Q: The target is a muconolactone isomerase domain-containing protein from Bacteroidota, possibly a single domain of it: MKRVQVNIINYLNKITNLQELMPKEFAVVGQWKEQGILEHLYVKDDNTGAFLVFKDTDEARVKELISTLPMFKYFDNVVYSSTEMQF

The starting binder is an antibody Fv: VH: QVQLVQSGGGLVQPGGSLRVSCAASGFTLSDYSIDWVRQAPGKGFEWVGRSGREDDDPTTEYAASVRGRFTISRHTSEDLLYLELNTVKTEDTAVYFCARAPLYDPDSDDPDYKSGIWGQGTMVTVSS VL: DIQMTQSPSSVSASVGDRVIITCRASQGIIFLLAWYQQKPGRAPRLLIYDASTLASGVPSRFSGRGSGTEFTLTINSLQPEDFATYYCQQLLRLPFTFGGGTKVEIK

Backbone model:
């Protein structure tokens, strides 16, 4: 079973309109979860970004989805990994 | 002095309409999102809606309990924000507050950016 | 909707006491949590935003901690003017829900 793993590096303490952007960001990722394409979202404990796990898709589609996030222009780096689930 | 000054309110019958206003003083309304929050007598708070800042995302959001009945409008040339309560119910009886969230900007030299600003509140009573 | 549960619902304490108020979210809210103080007949006053950032003009005896689902407001040396009701609010997901409040009474 294939998964696309995404590591977002995003320093939240540097975003000046975070209280307006974050609810919009979470509305979008909530939509992806409801649609079934986003399986997991993990926010890093040090507030430096997130890990996302996408299913039933490919890396090109995930890059397109990530680019639509309200906070995308503030991301310091995004690393995509195509993976195969072992268990 | 940065403040939000409210006016309007009062007594309205069920099914009626009423308008509450919120005036910005000492800051430019178009630069900020403003929330409406209500508190029923002797109870806690309920978020009512948000008018998004005009320079970034001019969207308006409503709580499900008021969506379709309440309208938030901005008159930014006058630094005024309105909450229009339509088709009111007895459960809409509350003190209504407008509020500006603190600006998260560590580089700002605005002395009020961290304070969060609340209006003084406006009582709306829905009763026959 | 994210449910915010505050505890205790009330507390009686003496001047100089340390008071701890807890707020629990039904889902993770990262650090997007505010604390407010409200005295009877008045608008709430922002104390803490982003879980731990002290609002302007708020005395340093107030502090906030937490991330994810569990948050605390601490009043380190209770003063007579701290008699009030305290509320938390999450600001991550619409609707921006509040806790039920904690009434702090001075003995």
């Amino acid at each position: 079973m294939k998964r696309v793993q995404v590591n977002i590096i995003n320093y939240l303490n540097k975003i000046t309109n975070l209280q307006e952007l974050m609810p919009k960001e979470f509305a979008v990722v909530g939509q992806w979860k409801e649609q079934g394409i986003l399986e997991h979202l993990y926010v890093k404990d040090d507030n430096t970004g997130a890990f996302l796990v996408f299913k039933d898709t490919d890396e090109a589609r995930v890059k397109e989805l990530i680019s639509t996030l309200p906070m995308f222009k503030y991301f310091d780096n995004v690393v995509y990994s195509s993976t195969e689930m072992q268990f | 002095q940065v403040q939000l000054v409210q006016s309007g309110g009062g007594l309205v019958q069920p099914g009626g309409s009423l308008r509450v206003s919120c005036a910005a003083s000492g800051f430019t309304l178009s630069d900020y999102s403003i929330d409406w929050v209500r508190q029923a007598p002797g109870k806690g708070f309920e978020w009512v809606g948000r008018s998004g800042r005009e320079d970034d995302d001019p969207t308006t959001e409503y709580a499900a309990s008021v969506r379709g009945r309440f309208t938030i409008s901005r008159h930014t040339s006058e630094d005024l924000l309105y909450l229009e309560l339509n088709t009111v119910k007895t459960e809409d009886t509350a003190v209504y507050f407008c509020a500006r969230a603190p600006l998260y900007d560590p580089d700002s030299d605005d002395p009020d950016y961290k304070s969060g600003i609340w209006g003084q509140g406006t009582m709306v009573t829905v009763s026959s | 909707d994210i449910q915010m549960t505050q505890s205790p619902s009330s507390v009686s304490a003496s001047v100089g006491d340390r008071v701890i108020i807890t707020c629990r979210a039904s889902q993770g809210i990262i650090f997007l949590l505010a604390w407010y103080q409200q005295k009877p007949g008045r608008a709430p006053r922002l104390l803490i935003y982003d879980a731990s950032t002290l609002a302007s003009g708020v005395p340093s005896r107030f502090s906030g901690r937490g991330s994810g689902t569990e948050f605390t407001l601490t009043i380190n040396s209770l003063q007579p003017e701290d008699f009030a009701t305290y509320y938390c609010q999450q600001l991550l997901r619409l609707p921006f829900t509040f806790g039920g409040g904690t009434k702090v009474e001075i003995k």

Where do they meet?

A: Mostly along a helical stretch of the target. Light-chain Ile30, Phe31, Leu32 and Leu92 cover a hydrophobic patch formed by target Leu12, Leu18, Met22, Phe26 and Val43. The heavy chain faces the target's more polar Thr16, Asn17, Glu20 and Lys24. Numbering is sequential along each chain. Every structure and binding outcome here comes from computation, not experiment.

Q: What is the verdict on light-chain I30T: tighter, looser or the same?

A: Far looser, by prediction, so the starting design remains the incumbent, the best so far. Ile30 in CDR-L1 rests against target Met22, Phe26 and Val43. With threonine, no reliable bound arrangement emerges, which suggests that this patch needs a larger, greasier side chain.

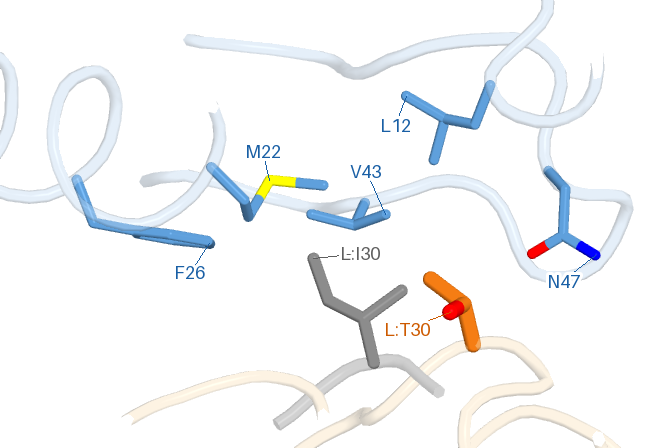
Light-chain I30T near target Met22, Phe26 and Val43, with the old side chain gray, the new one orange and target residues blue. In every panel, a dashed line is a polar contact in that particular model; the text follows the consensus of the predictions, so the two can differ.

Q: Is it true, as a colleague thinks, that light-chain L92D/F96L binds more poorly than the incumbent?

A: Yes, predicted binding is much poorer. In CDR-L3, Leu92 contacts target Met22 and Phe26, and Phe96 contacts target Pro23. The variant cannot be placed with confidence. A charge beside hydrophobic residues could be responsible, as could the lost ring.

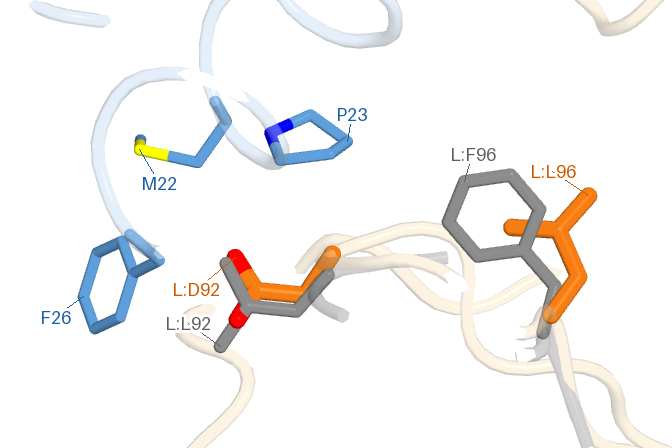
Light-chain L92D/F96L laid onto the earlier design's pose, with target Met22, Pro23 and Phe26.

Q: Does light-chain L92T disrupt association with the target?

A: No, it is predicted to promote association, and this variant becomes the incumbent. Threonine touches target Met22 and Phe26 just as leucine does, so the contacts do not explain the gain. A shorter side chain may simply fit more comfortably.

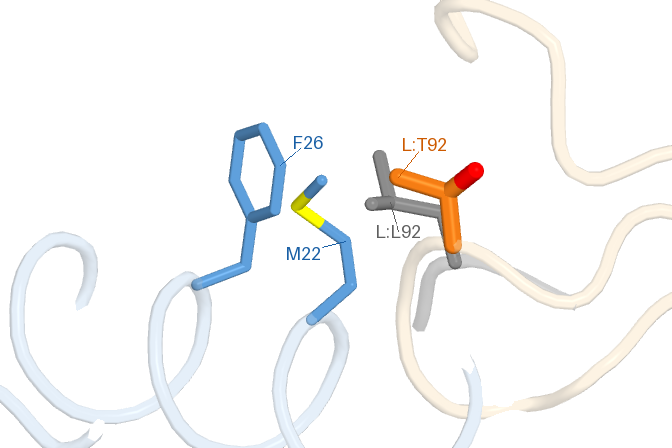
Light-chain L92T beside target Met22 and Phe26.

Q: Tighter, looser or the same for light-chain L32S?

A: Looser in the prediction, so Leu32 stays. This CDR-L1 leucine lies against target Leu18 and Met22, whereas serine only grazes Met22. The small polar side chain probably leaves that hydrophobic surface poorly covered.

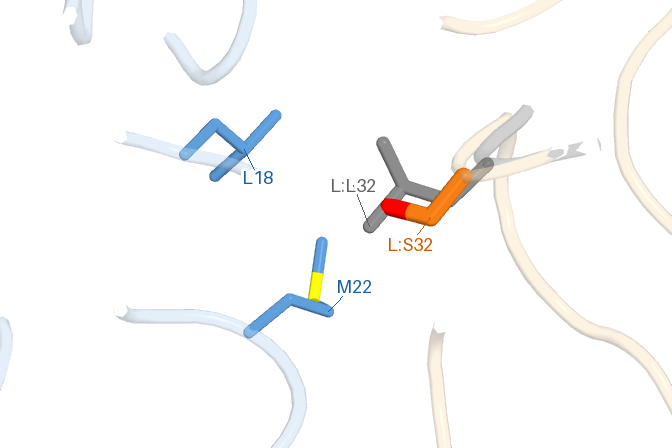
Light-chain L32S beside target Leu18 and Met22.

Q: Would my colleague be right to expect poorer binding from heavy-chain E54D with light-chain T92L?

A: Yes, computed binding is weaker, and the incumbent holds. Glu54 in CDR-H2 has no lasting target contact, while aspartate brushes target Glu20 and Lys24, and heavy-chain Asp105 gains contact with target Thr16. Light-chain position 92 still meets target Met22 and Phe26. Undoing the favorable threonine swap plausibly accounts for the loss, though the aspartate may contribute.

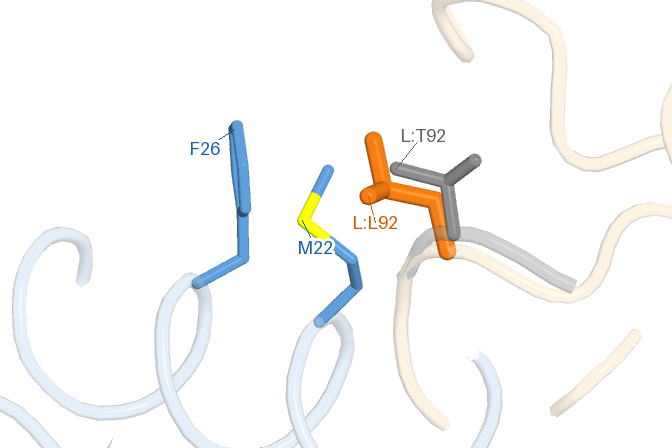
Light-chain T92L beside target Met22 and Phe26.

Q: Is association disrupted by heavy-chain S33E with light-chain T92V?

A: Yes, severely, as modelled, and neither swap is kept. Ser33 in CDR-H1 hydrogen-bonds to target Glu20, and light-chain Thr92 contacts target Met22 and Phe26. The variant has no dependable pose. The new glutamate might repel Glu20, but its effect cannot be separated from that of valine replacing threonine's hydroxyl with a methyl.

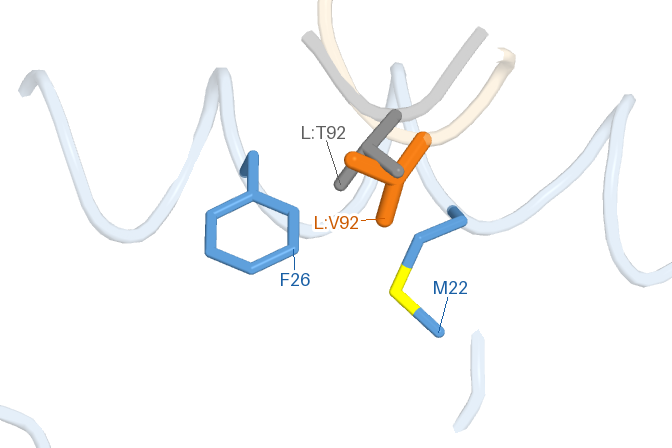
Light-chain T92V beside target Met22 and Phe26.

Q: What is your verdict on heavy-chain R53A/E54Y/Y104T with light-chain L32Y?

A: Much looser predicted binding, leaving the incumbent in place. Before the swaps, heavy-chain Arg53 contacts target Glu20, heavy-chain Tyr104 contacts target Thr16, and light-chain Leu32 covers target Leu18 and Met22. Heavy-chain Glu54 has no steady partner. Three contacting side chains change size at once and no convincing complex results, so the cause is unresolved.

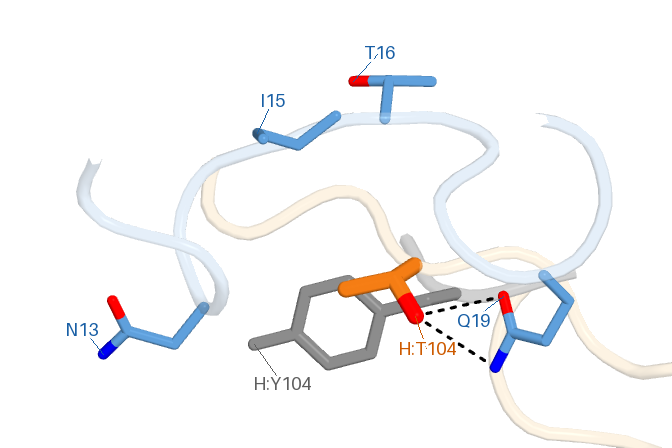
Heavy-chain Y104T near target Asn13, Ile15, Thr16 and Gln19.

Q: Does heavy-chain S33L/Y104L bind more poorly, as my colleague supposes?

A: No, it is predicted to bind more strongly and becomes the incumbent. Position 33 trades its hydrogen bond to target Glu20 for packing against that residue, and heavy-chain Arg53 gains a salt bridge to it. In CDR-H3, Leu104 only skims target Thr16 and Asn17, where tyrosine rests on Thr16. The new arrangement around Glu20 may be the benefit, but neither swap is tested alone.

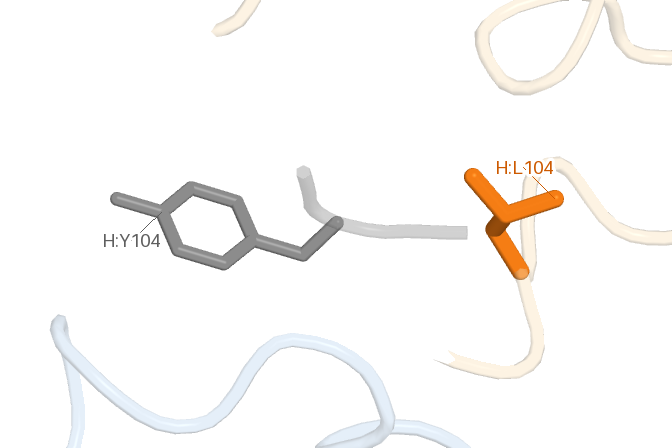
Heavy-chain Y104L, with the old binder laid onto the new pose and no target residue near enough to draw.

Q: Does light-chain F31Y disrupt association?

A: No, modelled association is about the same, and the incumbent keeps Phe31. Either ring at this CDR-L1 position contacts target Leu12, Leu18 and Asn47, and the added hydroxyl brings no evident new interaction.

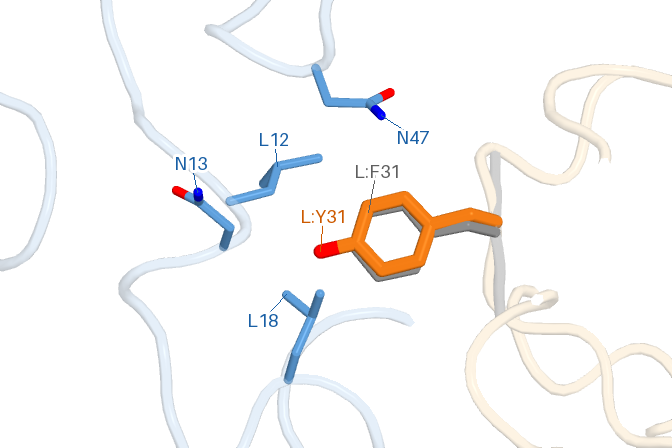
Light-chain F31Y among target Leu12, Asn13, Leu18 and Asn47.

Q: Tighter, looser or unchanged for heavy-chain L33S/E54D with light-chain T92L/F96L?

A: Far looser, by computation, so none is carried forward. Heavy-chain Ser33 recovers hydrogen bonding to target Glu20, while position 54 stays out of contact. Light-chain Leu92 reaches target Met22 as well as Phe26, but light-chain Ile30 loses Met22, and Leu96 lacks phenylalanine's contact with target Pro23. The recovered hydrogen bonds apparently cannot offset the other changes.

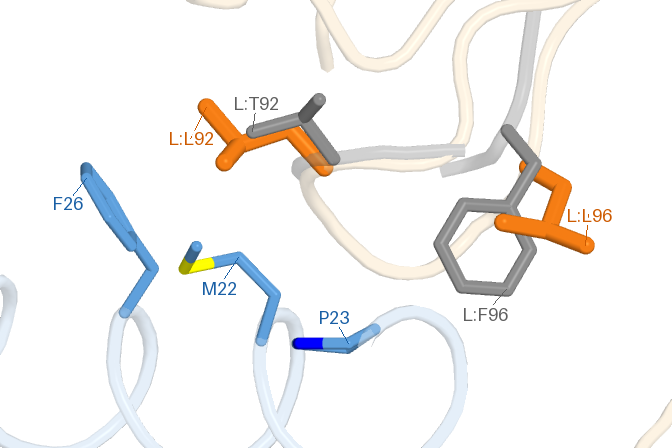
Light-chain T92L/F96L beside target Met22, Pro23 and Phe26.

Q: Is my colleague right that heavy-chain L33Y/R53G/P102I/L103D binds more poorly?

A: Yes, it is expected to bind far more poorly, and the incumbent stands. Tyr33 keeps the contact with target Glu20 and adds a hydrogen bond to target Lys24, while position 102 grazes target Gln19 either way. However, Gly53 gives up the salt bridge to Glu20, and Asp103 loses leucine's packing against target Asn17 and Glu20. Those losses probably outweigh the new bond.

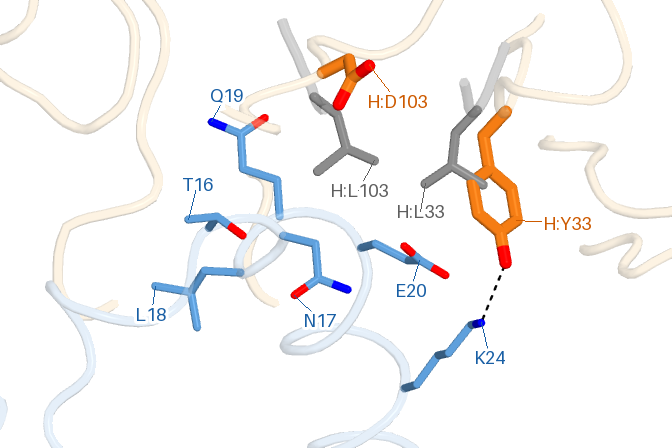
Heavy-chain L33Y/L103D near target Asn17, Gln19, Glu20 and Lys24.

Q: Does heavy-chain G52D/L104M with light-chain F31Y/L94Y disrupt association?

A: No, predicted association improves, and all four swaps enter the incumbent. Heavy-chain Asp52 forms a salt bridge with target Lys24 where glycine has no steady contact, although it also sits near the like-charged target Glu20. Heavy-chain Met104 and light-chain Tyr94 turn glancing contacts into packing against target Thr16 and Pro23, respectively. Light-chain Tyr31 keeps phenylalanine's partners. Elsewhere, heavy-chain Arg53 adds packing against Glu20, and light-chain Asp50 loses a hydrogen bond to target Gln19. Since F31Y alone is neutral, the gain probably lies among the other swaps.

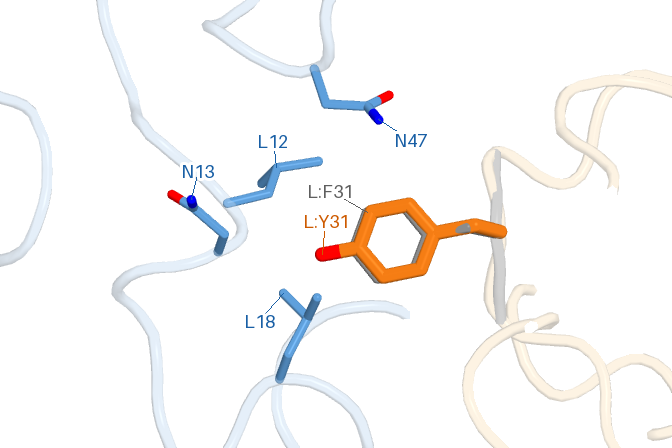
Light-chain F31Y with target Leu12, Asn13, Leu18 and Asn47.

Q: What is the verdict on light-chain T92L/Y94L?

A: Much looser in the prediction, so Thr92 and Tyr94 stay. Leu92 touches target Met22 in addition to Phe26, but Leu94 loses tyrosine's hold on target Pro23, and heavy-chain Met104 comes off target Thr16. This fits a useful role for Tyr94 without isolating it.

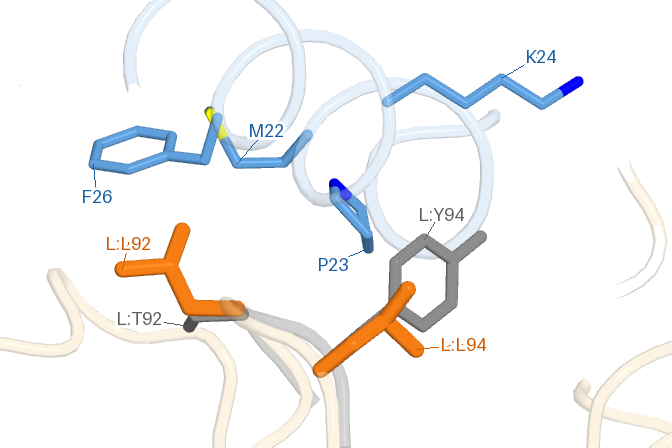
Light-chain T92L/Y94L near target Met22, Pro23, Lys24 and Phe26.

Q: Do you share my colleague's view that heavy-chain D55Y with light-chain I30E binds more poorly?

A: Yes, computed binding is far poorer, and the variant is dropped. Heavy-chain Asp55 sits near target Glu20, so removing its charge could ease repulsion. But light-chain Ile30 nestles among target Leu12, Met22, Phe26 and Val43, where a carboxylate would be costly to bury. No trustworthy pose emerges, and the earlier threonine result points to position 30 as the likelier cause.

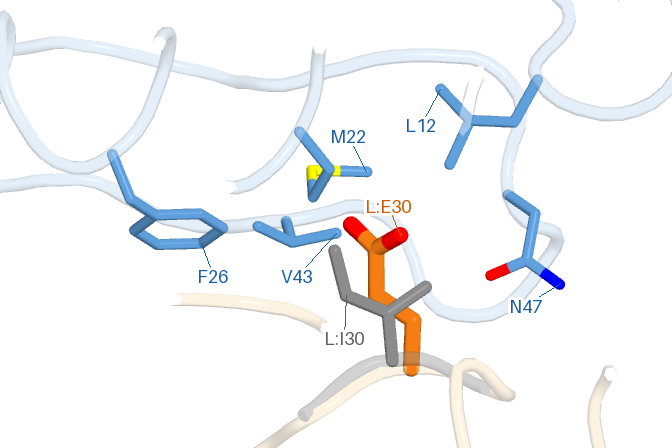
Light-chain I30E laid onto the earlier design's pose, with target Leu12, Met22, Phe26 and Val43.

Q: Is association disrupted by light-chain L91V?

A: No, it is essentially unaffected as modelled, and Leu91 stays. This CDR-L3 leucine just brushes target Pro23. Valine instead contacts target Gln19, to which light-chain Asp50 regains its hydrogen bond. The added contacts bring no clear advantage.

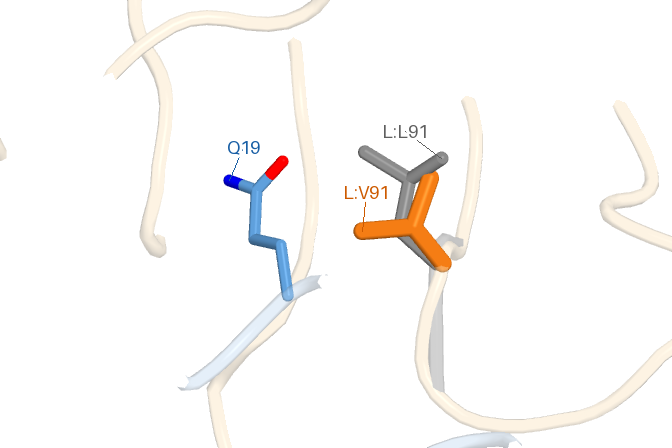
Light-chain L91V beside target Gln19.

Q: Tighter, looser or the same for heavy-chain R53P with light-chain R93K?

A: About the same, by prediction, so the incumbent is unchanged. Heavy-chain Pro53 still lies against target Glu20 but lacks arginine's salt bridge, and light-chain Lys93 touches target Phe26 more lightly than arginine does. Heavy-chain Leu33 gains contact with target Gln19. Either that compensates, or the salt bridge matters less than earlier variants suggest.

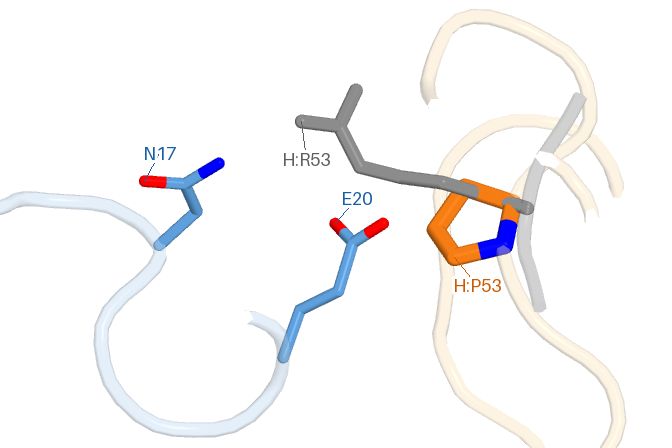
Heavy-chain R53P beside target Asn17 and Glu20.

Q: Which design is best overall?

A: The one carrying heavy-chain S33L/G52D/Y104M and light-chain F31Y/L92T/L94Y. It is predicted to bind far better than the start, with a confidently modelled interface.

Its sequence is: VH: QVQLVQSGGGLVQPGGSLRVSCAASGFTLSDYLIDWVRQAPGKGFEWVGRSDREDDDPTTEYAASVRGRFTISRHTSEDLLYLELNTVKTEDTAVYFCARAPLMDPDSDDPDYKSGIWGQGTMVTVSS VL: DIQMTQSPSSVSASVGDRVIITCRASQGIIYLLAWYQQKPGRAPRLLIYDASTLASGVPSRFSGRGSGTEFTLTINSLQPEDFATYYCQQLTRYPFTFGGGTKVEIK

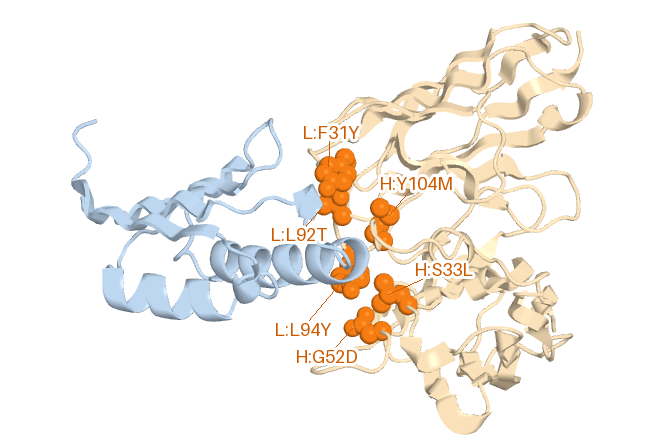
The whole final complex, with the target pale blue, the binder pale orange and side chains that differ from the start as orange spheres.

Q: What does this target want from a binder?

A: The predictions favor hydrophobic cover of target Leu12, Leu18, Met22, Phe26 and Val43, supplied by light-chain Ile30, Leu32 and either phenylalanine or tyrosine at 31. Beside target Phe26, they prefer compact threonine to leucine at light-chain 92. They also favor aromatic rings at light-chain 94 and 96 against target Pro23, although that evidence comes from combined swaps.

On the polar side, also judged from combined swaps, the favored heavy chain places Leu33 against target Glu20, Asp52 by target Lys24 and Met104 on target Thr16, and retains Leu103. The salt bridge from heavy-chain Arg53 appears replaceable.

The predictions argue against polar or charged side chains at light-chain 30 and serine at light-chain 32. Variants with acids at light-chain 92 or heavy-chain 33 or 103 also fare badly, though always alongside other changes. Overall, they favor preserving well-fitted hydrophobic packing over trading it for extra hydrogen bonds.